Engineer: The target is a virion structural protein, possibly just one domain of it: MATTKEKFDSTGGFSIDKTVIVDELRNAKDLNTLEIKNSEYTDSARRTFILRGLNTAVLQLDVNGTQVTIENDTINFVTGHIMGVNASGTVYSAKLESVVFCDSVGATTVLSSMRTVIKDDVPSGQTWNIDPLGSSNRFSYNTTRAGTTNNIKWVAVTEVVSIEWQ

The starting binder is a nanobody: QVQLVESGGGLVQAGGSLRLSCAASGRTDGINYMGWFRQAPGKEREFVAVVIWSSGSTDYAHSVKGRFTISRDNAKNTVYLQMNSLKPEDTAVYYCAVVVLTDSGQEEYYWGQGTQVTVSS

Here is the predicted structure of the unmutated complex.
Amino acid sequence: MATTKEKFDSTGGFSIDKTVIVDELRNAKDLNTLEIKNSEYTDSARRTFILRGLNTAVLQLDVNGTQVTIENDTINFVTGHIMGVNASGTVYSAKLESVVFCDSVGATTVLSSMRTVIKDDVPSGQTWNIDPLGSSNRFSYNTTRAGTTNNIKWVAVTEVVSIEWQ
Amino acid sequence: QVQLVESGGGLVQAGGSLRLSCAASGRTDGINYMGWFRQAPGKEREFVAVVIWSSGSTDYAHSVKGRFTISRDNAKNTVYLQMNSLKPEDTAVYYCAVVVLTDSGQEEYYWGQGTQVTVSS
């Protein structure tokens, strides 16, 4: 006869070290990353991240320069929802979809990429650019500011769908 | 710690062509982009063209689009500016620029000393 397992239940949500991570309205909050991994198909996963940077940069997960890890022997579909903004209200927004390969020794290559520009208010005489970047078991975006000294804040919501190809 | 060596400036008649070169040396492993800016007397330095090092993507100021072409030679860390259909208003000192990211992730700009381009009518 199978036993019924008890659930943990809470009316107020719960927190880690006084930071609420599920509130009383069932909102997940303040997560650094989210990983979905099917326990029966351990060769694949979906991971979601927020990358940030300022001006010309390689975007980062944290103030220490951490980038998204890409495991050896994987093929990855990477989707980025990207925005650059300045204090004047200028917006560049695009979706970048990339196929990223990592070999058995960590060489990480963007095999292809497609850009869908959503909004481009960038003034004449300026260049705001963003490209996918793979290197040594890492993925990020390379951002470029040219023709202006005004600060550009970058955010990229990044989803990685990975599978071991061997 | 990047040095830039520019060449190719000079005097040319309106409608003519000129090709500028800029070779980068030193610590070039962090180059984010290379490009060209220009400054006419009494005016602010203005953007002309850029090539993004990681992708090879290019962009241009509206005033030169269709007339100027930026290209690169990755093996030599060199950028070129082909200037066609030159006009007197293209007369300026042309500066090569490179942007390198420091280990702390900050932009570091390096500029050439500039090369004069003069377009006579």

How does it sit?

Analyst: All structures and binding effects here are computed, not measured. Numbering is sequential along each chain, not an antibody scheme. The binder's CDR1 and CDR2 lie across target strands bearing Thr127, Asp131, Asn142 and Thr144. Framework Phe47 rests on target Gly125 and Gly147, while CDR3 reaches target Thr56 and Arg145. Each variant is built on, and compared with, the best design so far: the template.

Engineer: How would you characterise the effect of L101W?

Analyst: Unfavourable: predicted binding suffers. Leu101 in CDR3 lies against the target's Thr56 and Ala57. Tryptophan yields no reliable pose, perhaps because its indole is too bulky there.

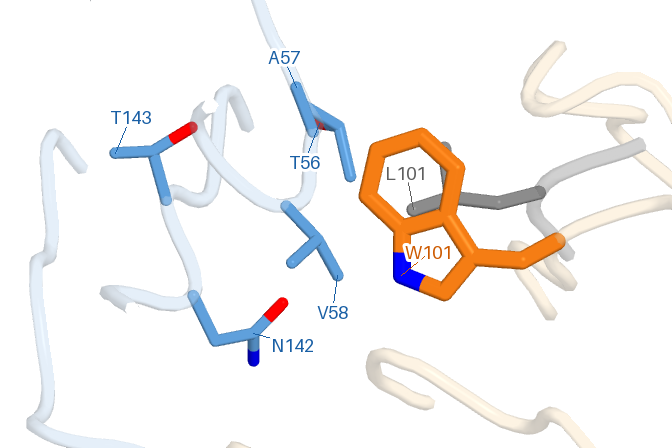
L101W overlaid on the earlier pose near Thr56 and Ala57, with the old side chain gray, the new orange and target residues blue. Each close-up shows one of several predicted models, with close polar atoms joined by dashes; the description keeps to bonds found in a majority of the models.

Engineer: If we swap in Y33W, does the binder hold on differently?

Analyst: Not really; the prediction is about the same. In CDR1, tryptophan covers target Thr144 and Ala146 as tyrosine does, but loses the hydrogen bond to the Arg145 backbone. Binder Phe37 gains contact with target Gly147, possibly compensating. Tyrosine stays.

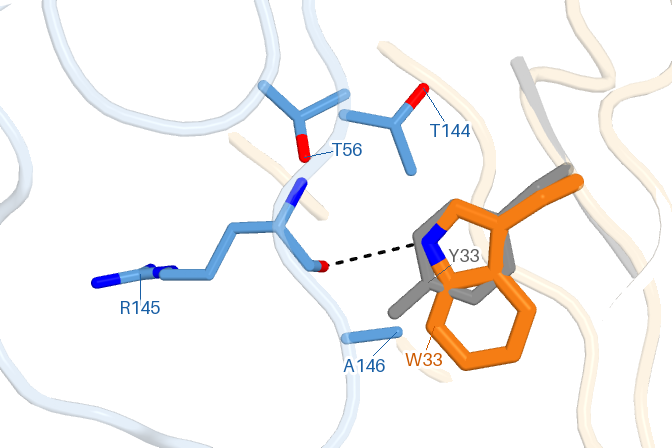
Y33W beside target Thr144, Arg145 and Ala146.

Engineer: What happens with N32T, S55D, V99N and L101K together?

Analyst: Predicted binding gets weaker, with no dependable pose. In the template, Asn32 hydrogen-bonds to target Asn142 and Ser55 to target Asp131, while Val99 grazes Thr56. Asp55 might repel Asp131, and Lys101 puts charge where leucine packs, but no substitution can be singled out.

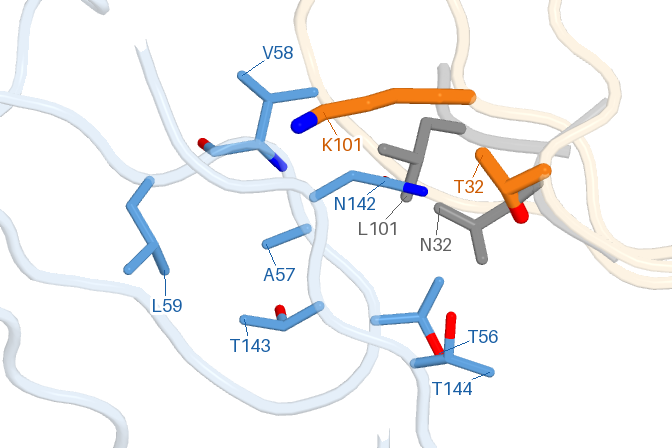
N32T and L101K overlaid on the earlier pose near target Thr56, Ala57 and Asn142.

Engineer: Is S55F worth synthesizing for tighter binding?

Analyst: No, it is predicted to bind worse, and its placement is uncertain. Phenylalanine at this CDR2 position cannot replace serine's hydrogen bond to target Asp131, and a greasy ring is probably a poor neighbour for that carboxylate.

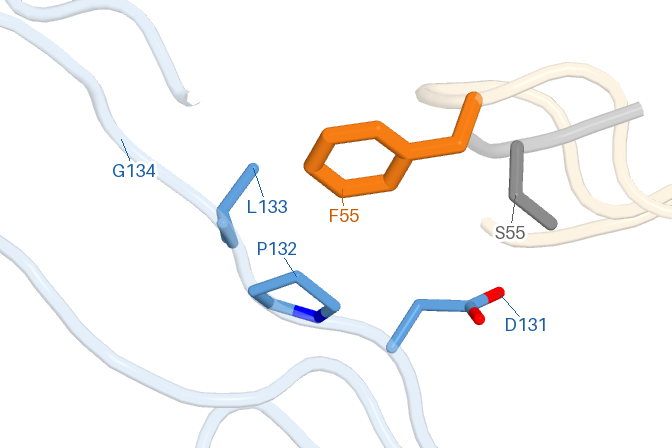
S55F near target Asp131 and Pro132.

Engineer: How would E107D change engagement?

Analyst: It weakens modelled engagement, leaving no trustworthy pose. Glu107 in CDR3 hydrogen-bonds to the side chain and backbone of target Thr56 and forms a salt bridge with Arg145. Aspartate keeps the charge but is a methylene shorter, so it may not reach both partners.

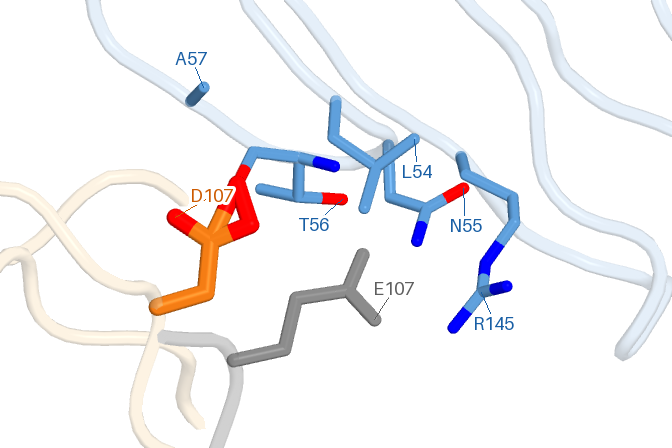
E107D near target Thr56 and Arg145.

Engineer: For S57F, L101I, G105A and E107G, which way does binding move?

Analyst: Neither way appreciably, by prediction. Gly107 gives up the salt bridge but bonds backbone to backbone with target Thr56. Ala105 does likewise with Val58 and touches Gln60, Ile101 extends its packing to Val58, and Phe57 only brushes the target. Backbone pairing may offset the lost glutamate. The template stays.

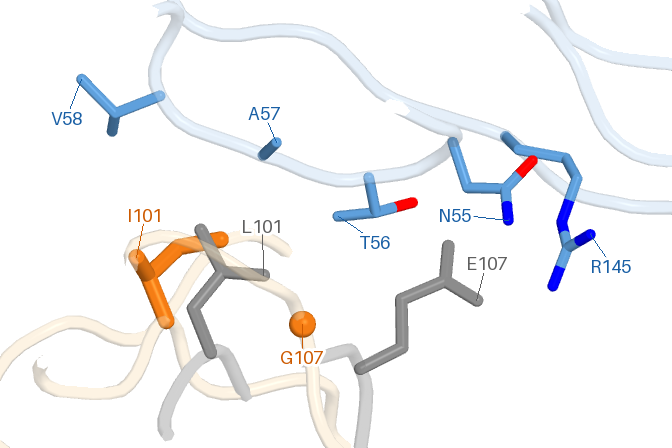
L101I and E107G by target Thr56, Val58 and Arg145.

Engineer: What is the effect of I52R, V99N, Q106V and Y109D?

Analyst: Unfavourable: computed binding suffers and no clear pose emerges. Ile52 in CDR2 sits against target Thr144, whereas the other replaced residues make little or no contact. Arginine there is a plausible cause, though this variant cannot isolate it.

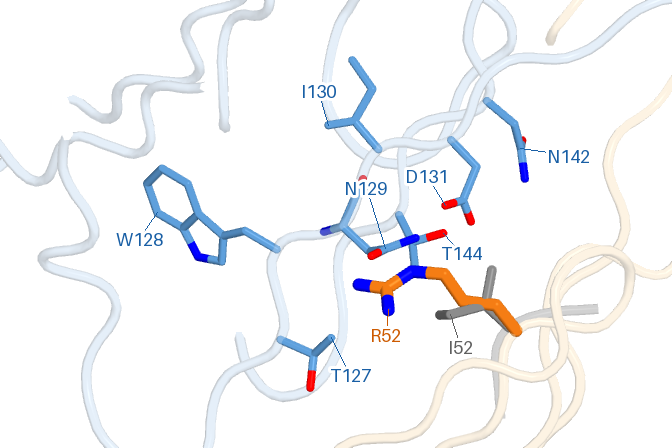
I52R overlaid on the earlier pose near target Asn129, Asp131 and Thr144.

Engineer: Does I52K alone alter the hold?

Analyst: Yes, it is predicted to lose hold, again without a settled pose. Even with target Asp131 nearby, a long cation seems a poor replacement for isoleucine's compact, nonpolar contact with Thr144.

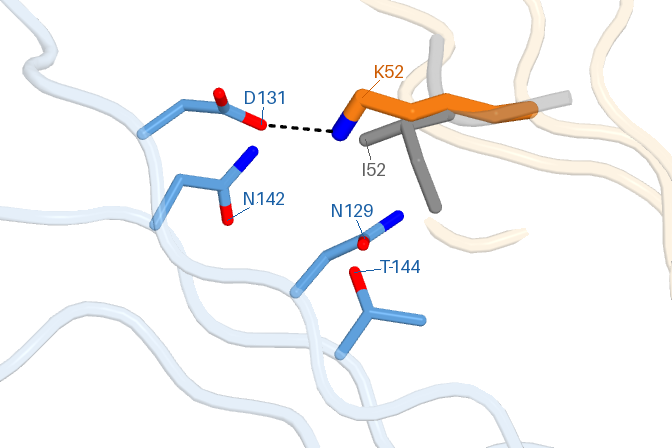
I52K near target Asp131 and Thr144.

Engineer: What happens if we go with D59H?

Analyst: Predicted binding improves. Asp59 in CDR2 hydrogen-bonds to target Thr127; histidine instead bonds to and packs against Asn129, although binder Val50 loosens from Thr127. The imidazole may suit this polar strand better, and it removes a negative charge near target Asp131. This becomes the template.

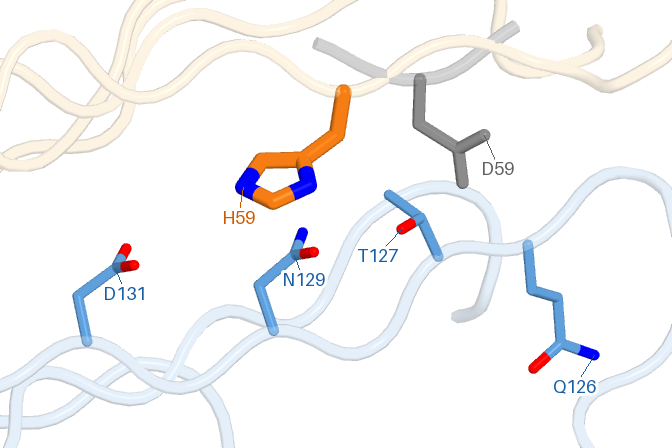
D59H beside target Thr127, Asn129 and Asp131.

Engineer: Is a variant with Y33F, S57R, V99I and E107N worth making?

Analyst: No, it is expected to bind far worse and has no reliable pose. Phe33 lacks the hydroxyl available for bonding to the target's Arg145 backbone, Asn107 cannot form the salt bridge, and Arg57 replaces a serine now bonded to target Asp131. Their individual costs are unresolved.

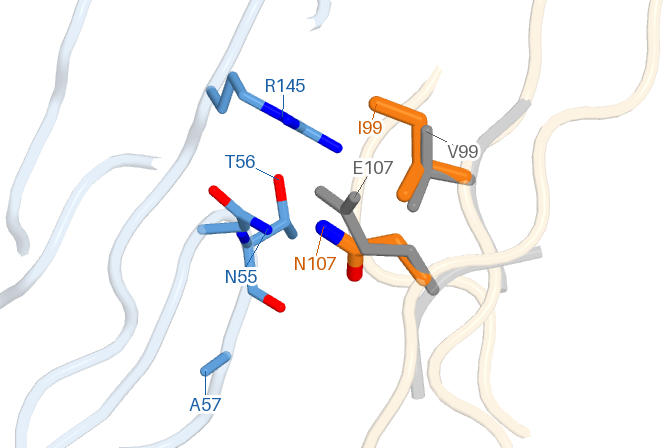
E107N and V99I overlaid on the earlier pose near target Thr56 and Arg145.

Engineer: How would N32A, Y33W, V50I and V99A change engagement?

Analyst: They strengthen modelled engagement greatly. Trp33 covers target Thr144 and Ala146 and this time keeps the bond to the Arg145 backbone, while Ile50 packs against Thr127, which valine only skims. Ala32 drops the Asn142 bond, Ala99 makes no lasting contact, and Leu101 lifts away from Thr56 and Ala57.

The framework also joins in: Arg45 bonds to the backbone of target Gly147, Glu46 touches Ser124, and Phe47 pairs backbones with Ser124. Smaller side chains may let the binder reseat, but the credit is shared, since Y33W alone changed little earlier. This is the new template.

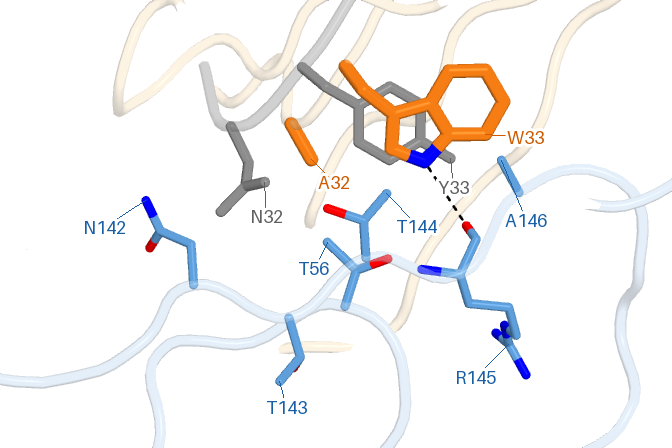
Y33W and N32A by target Thr56, Thr144, Arg145 and Ala146.

Engineer: Which direction does binding take with I50Y and Y109G?

Analyst: Sharply downward in the prediction, with no credible pose. Tyrosine may overcrowd the spot where Ile50 meets target Thr127. Glycine also removes Tyr109, which now bonds to target Arg145 and rests on Thr149, so either could be responsible.

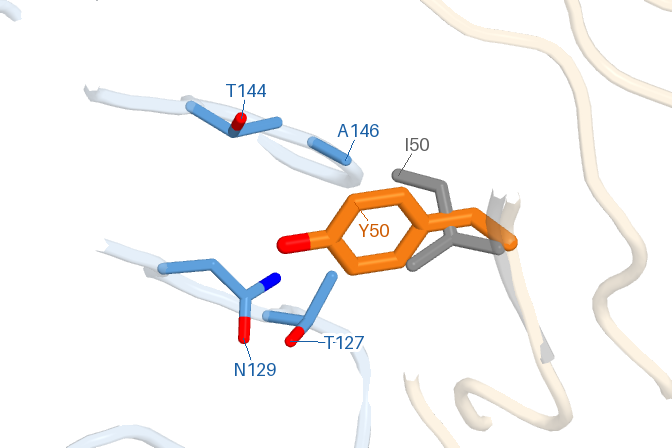
I50Y overlaid on the earlier pose near target Thr127 and Asn129.

Engineer: How would you characterise I50A with L101I?

Analyst: Very unfavourable: predicted binding suffers and the pose is unresolved. Leu101 now only grazes target Thr56, and isoleucine was tolerated there in an earlier combination. That points tentatively to Ala50 being too short to reach Thr127.

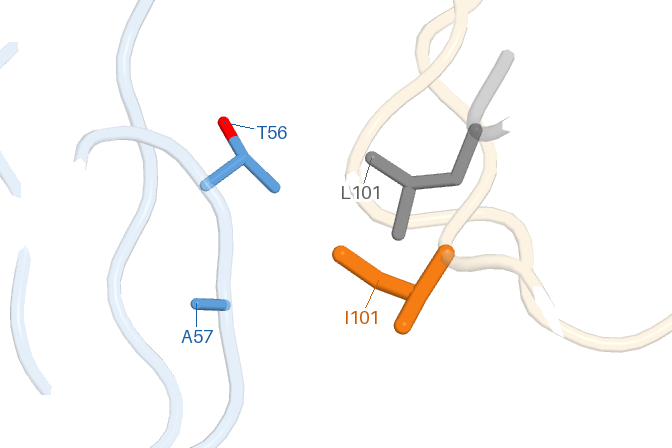
L101I near target Thr56 and Ala57.

Engineer: With S57T and Y109T, does the binder hold differently?

Analyst: Yes, it is predicted to hold on better. Thr57, like serine, just brushes target Asp131. Thr109 gives up tyrosine's contacts, but binder Trp33 now packs against Arg145 and framework Trp111 against Gly147. Removing the ring may make room for them, though the substitutions are not separated. Both enter the template.

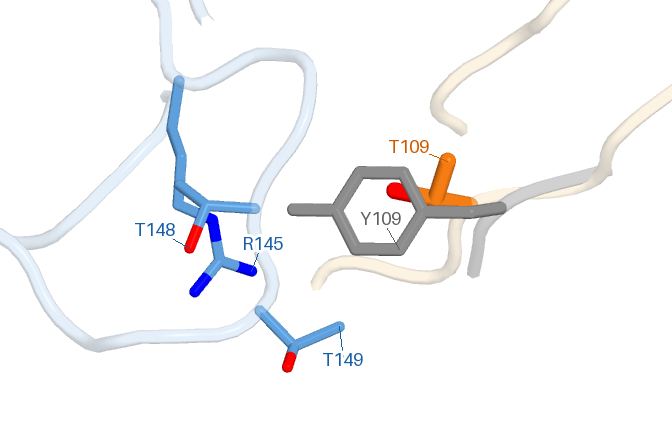
Y109T near target Arg145 and Thr149.

Engineer: What happens with I50V and I52V?

Analyst: Nothing much; predicted binding is roughly unchanged. The shorter valines only skim target Thr127 and Thr144, where the isoleucines pack. The contacts don't explain why this costs so little, though both side chains remain branched and nonpolar. The isoleucines stay.

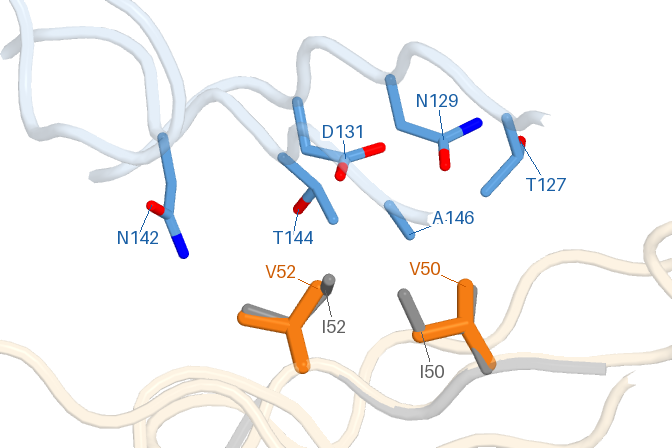
I50V and I52V by target Thr127, Asn129 and Thr144.

Engineer: Is A32S with I50Y worth synthesizing?

Analyst: No, the prediction is far worse, with no firm pose. Ala32 hardly meets target Thr56, so serine seems a modest change. Both variants carrying Tyr50 fare badly, suggesting too little room over target Thr127, although neither tests it alone.

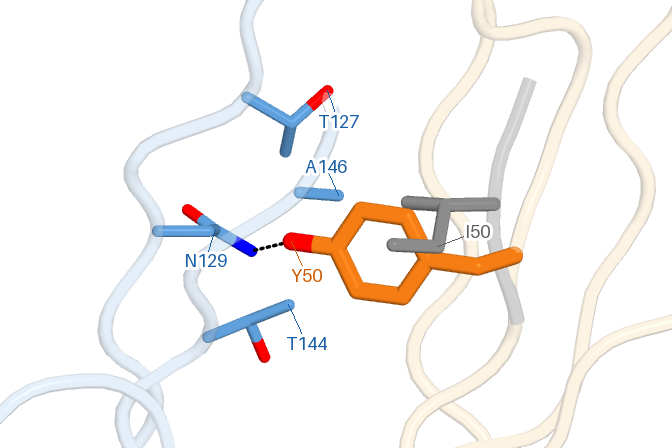
I50Y near target Thr127 and Ala146.

Engineer: How would I52F and H59D change engagement?

Analyst: They weaken computed engagement greatly. Phe52 still contacts target Thr144 and adds Asn129, but Asp59 trades histidine's bonds to Asn129 and Asp131 for Thr127. Binder Ser54 and Ser55 gain hydrogen bonds, yet Glu46 and Phe47 let go of target Ser124, and Trp111 of Gly147. Losing histidine probably contributes, given the earlier D59H result; the larger ring may too.

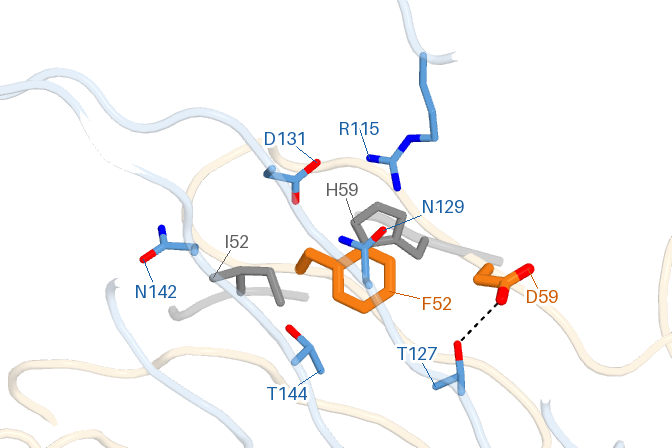
I52F and H59D by target Thr127, Asn129, Asp131 and Thr144.

Engineer: Which design comes out best overall?

Analyst: The one carrying N32A, Y33W, V50I, S57T, D59H, V99A and Y109T, predicted to bind far better than the start, with a confidently modelled interface: QVQLVESGGGLVQAGGSLRLSCAASGRTDGIAWMGWFRQAPGKEREFVAIVIWSSGTTHYAHSVKGRFTISRDNAKNTVYLQMNSLKPEDTAVYYCAVAVLTDSGQEETYWGQGTQVTVSS

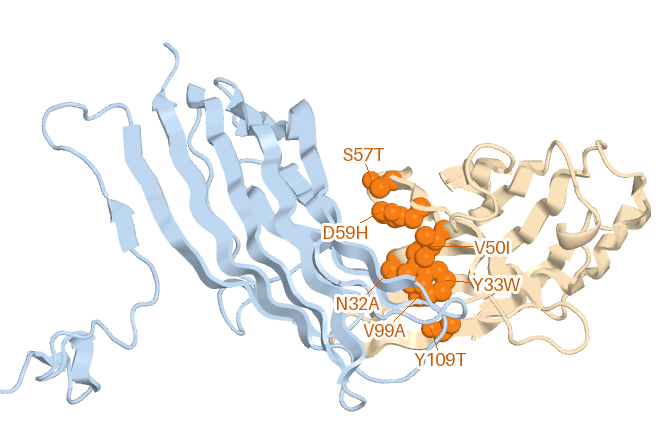
The final complex, target pale blue and binder pale orange, with side chains that differ from the start as orange spheres.

Engineer: So what does this target want from a binder?

Analyst: The predictions favor an aromatic at binder position 33 that covers target Thr144 to Ala146 and bonds to the Arg145 backbone. They favor isoleucine or valine at 50 and 52, over Thr127 and Thr144, and histidine at 59, facing Asn129 and Asp131. Glu107 links target Thr56 and Arg145, though a remodelled CDR3 can manage without it. Small residues at 32, 99 and 109 accompany closer framework contact, with binder Phe37, Arg45, Glu46, Phe47 and Trp111 meeting the target around Ser124 and Gly147.

They disfavor lysine at 52, phenylalanine at 55, tryptophan at 101 and aspartate at 59 or 107. On evidence from combinations only, also avoid tyrosine or alanine at 50 and arginine or phenylalanine at 52.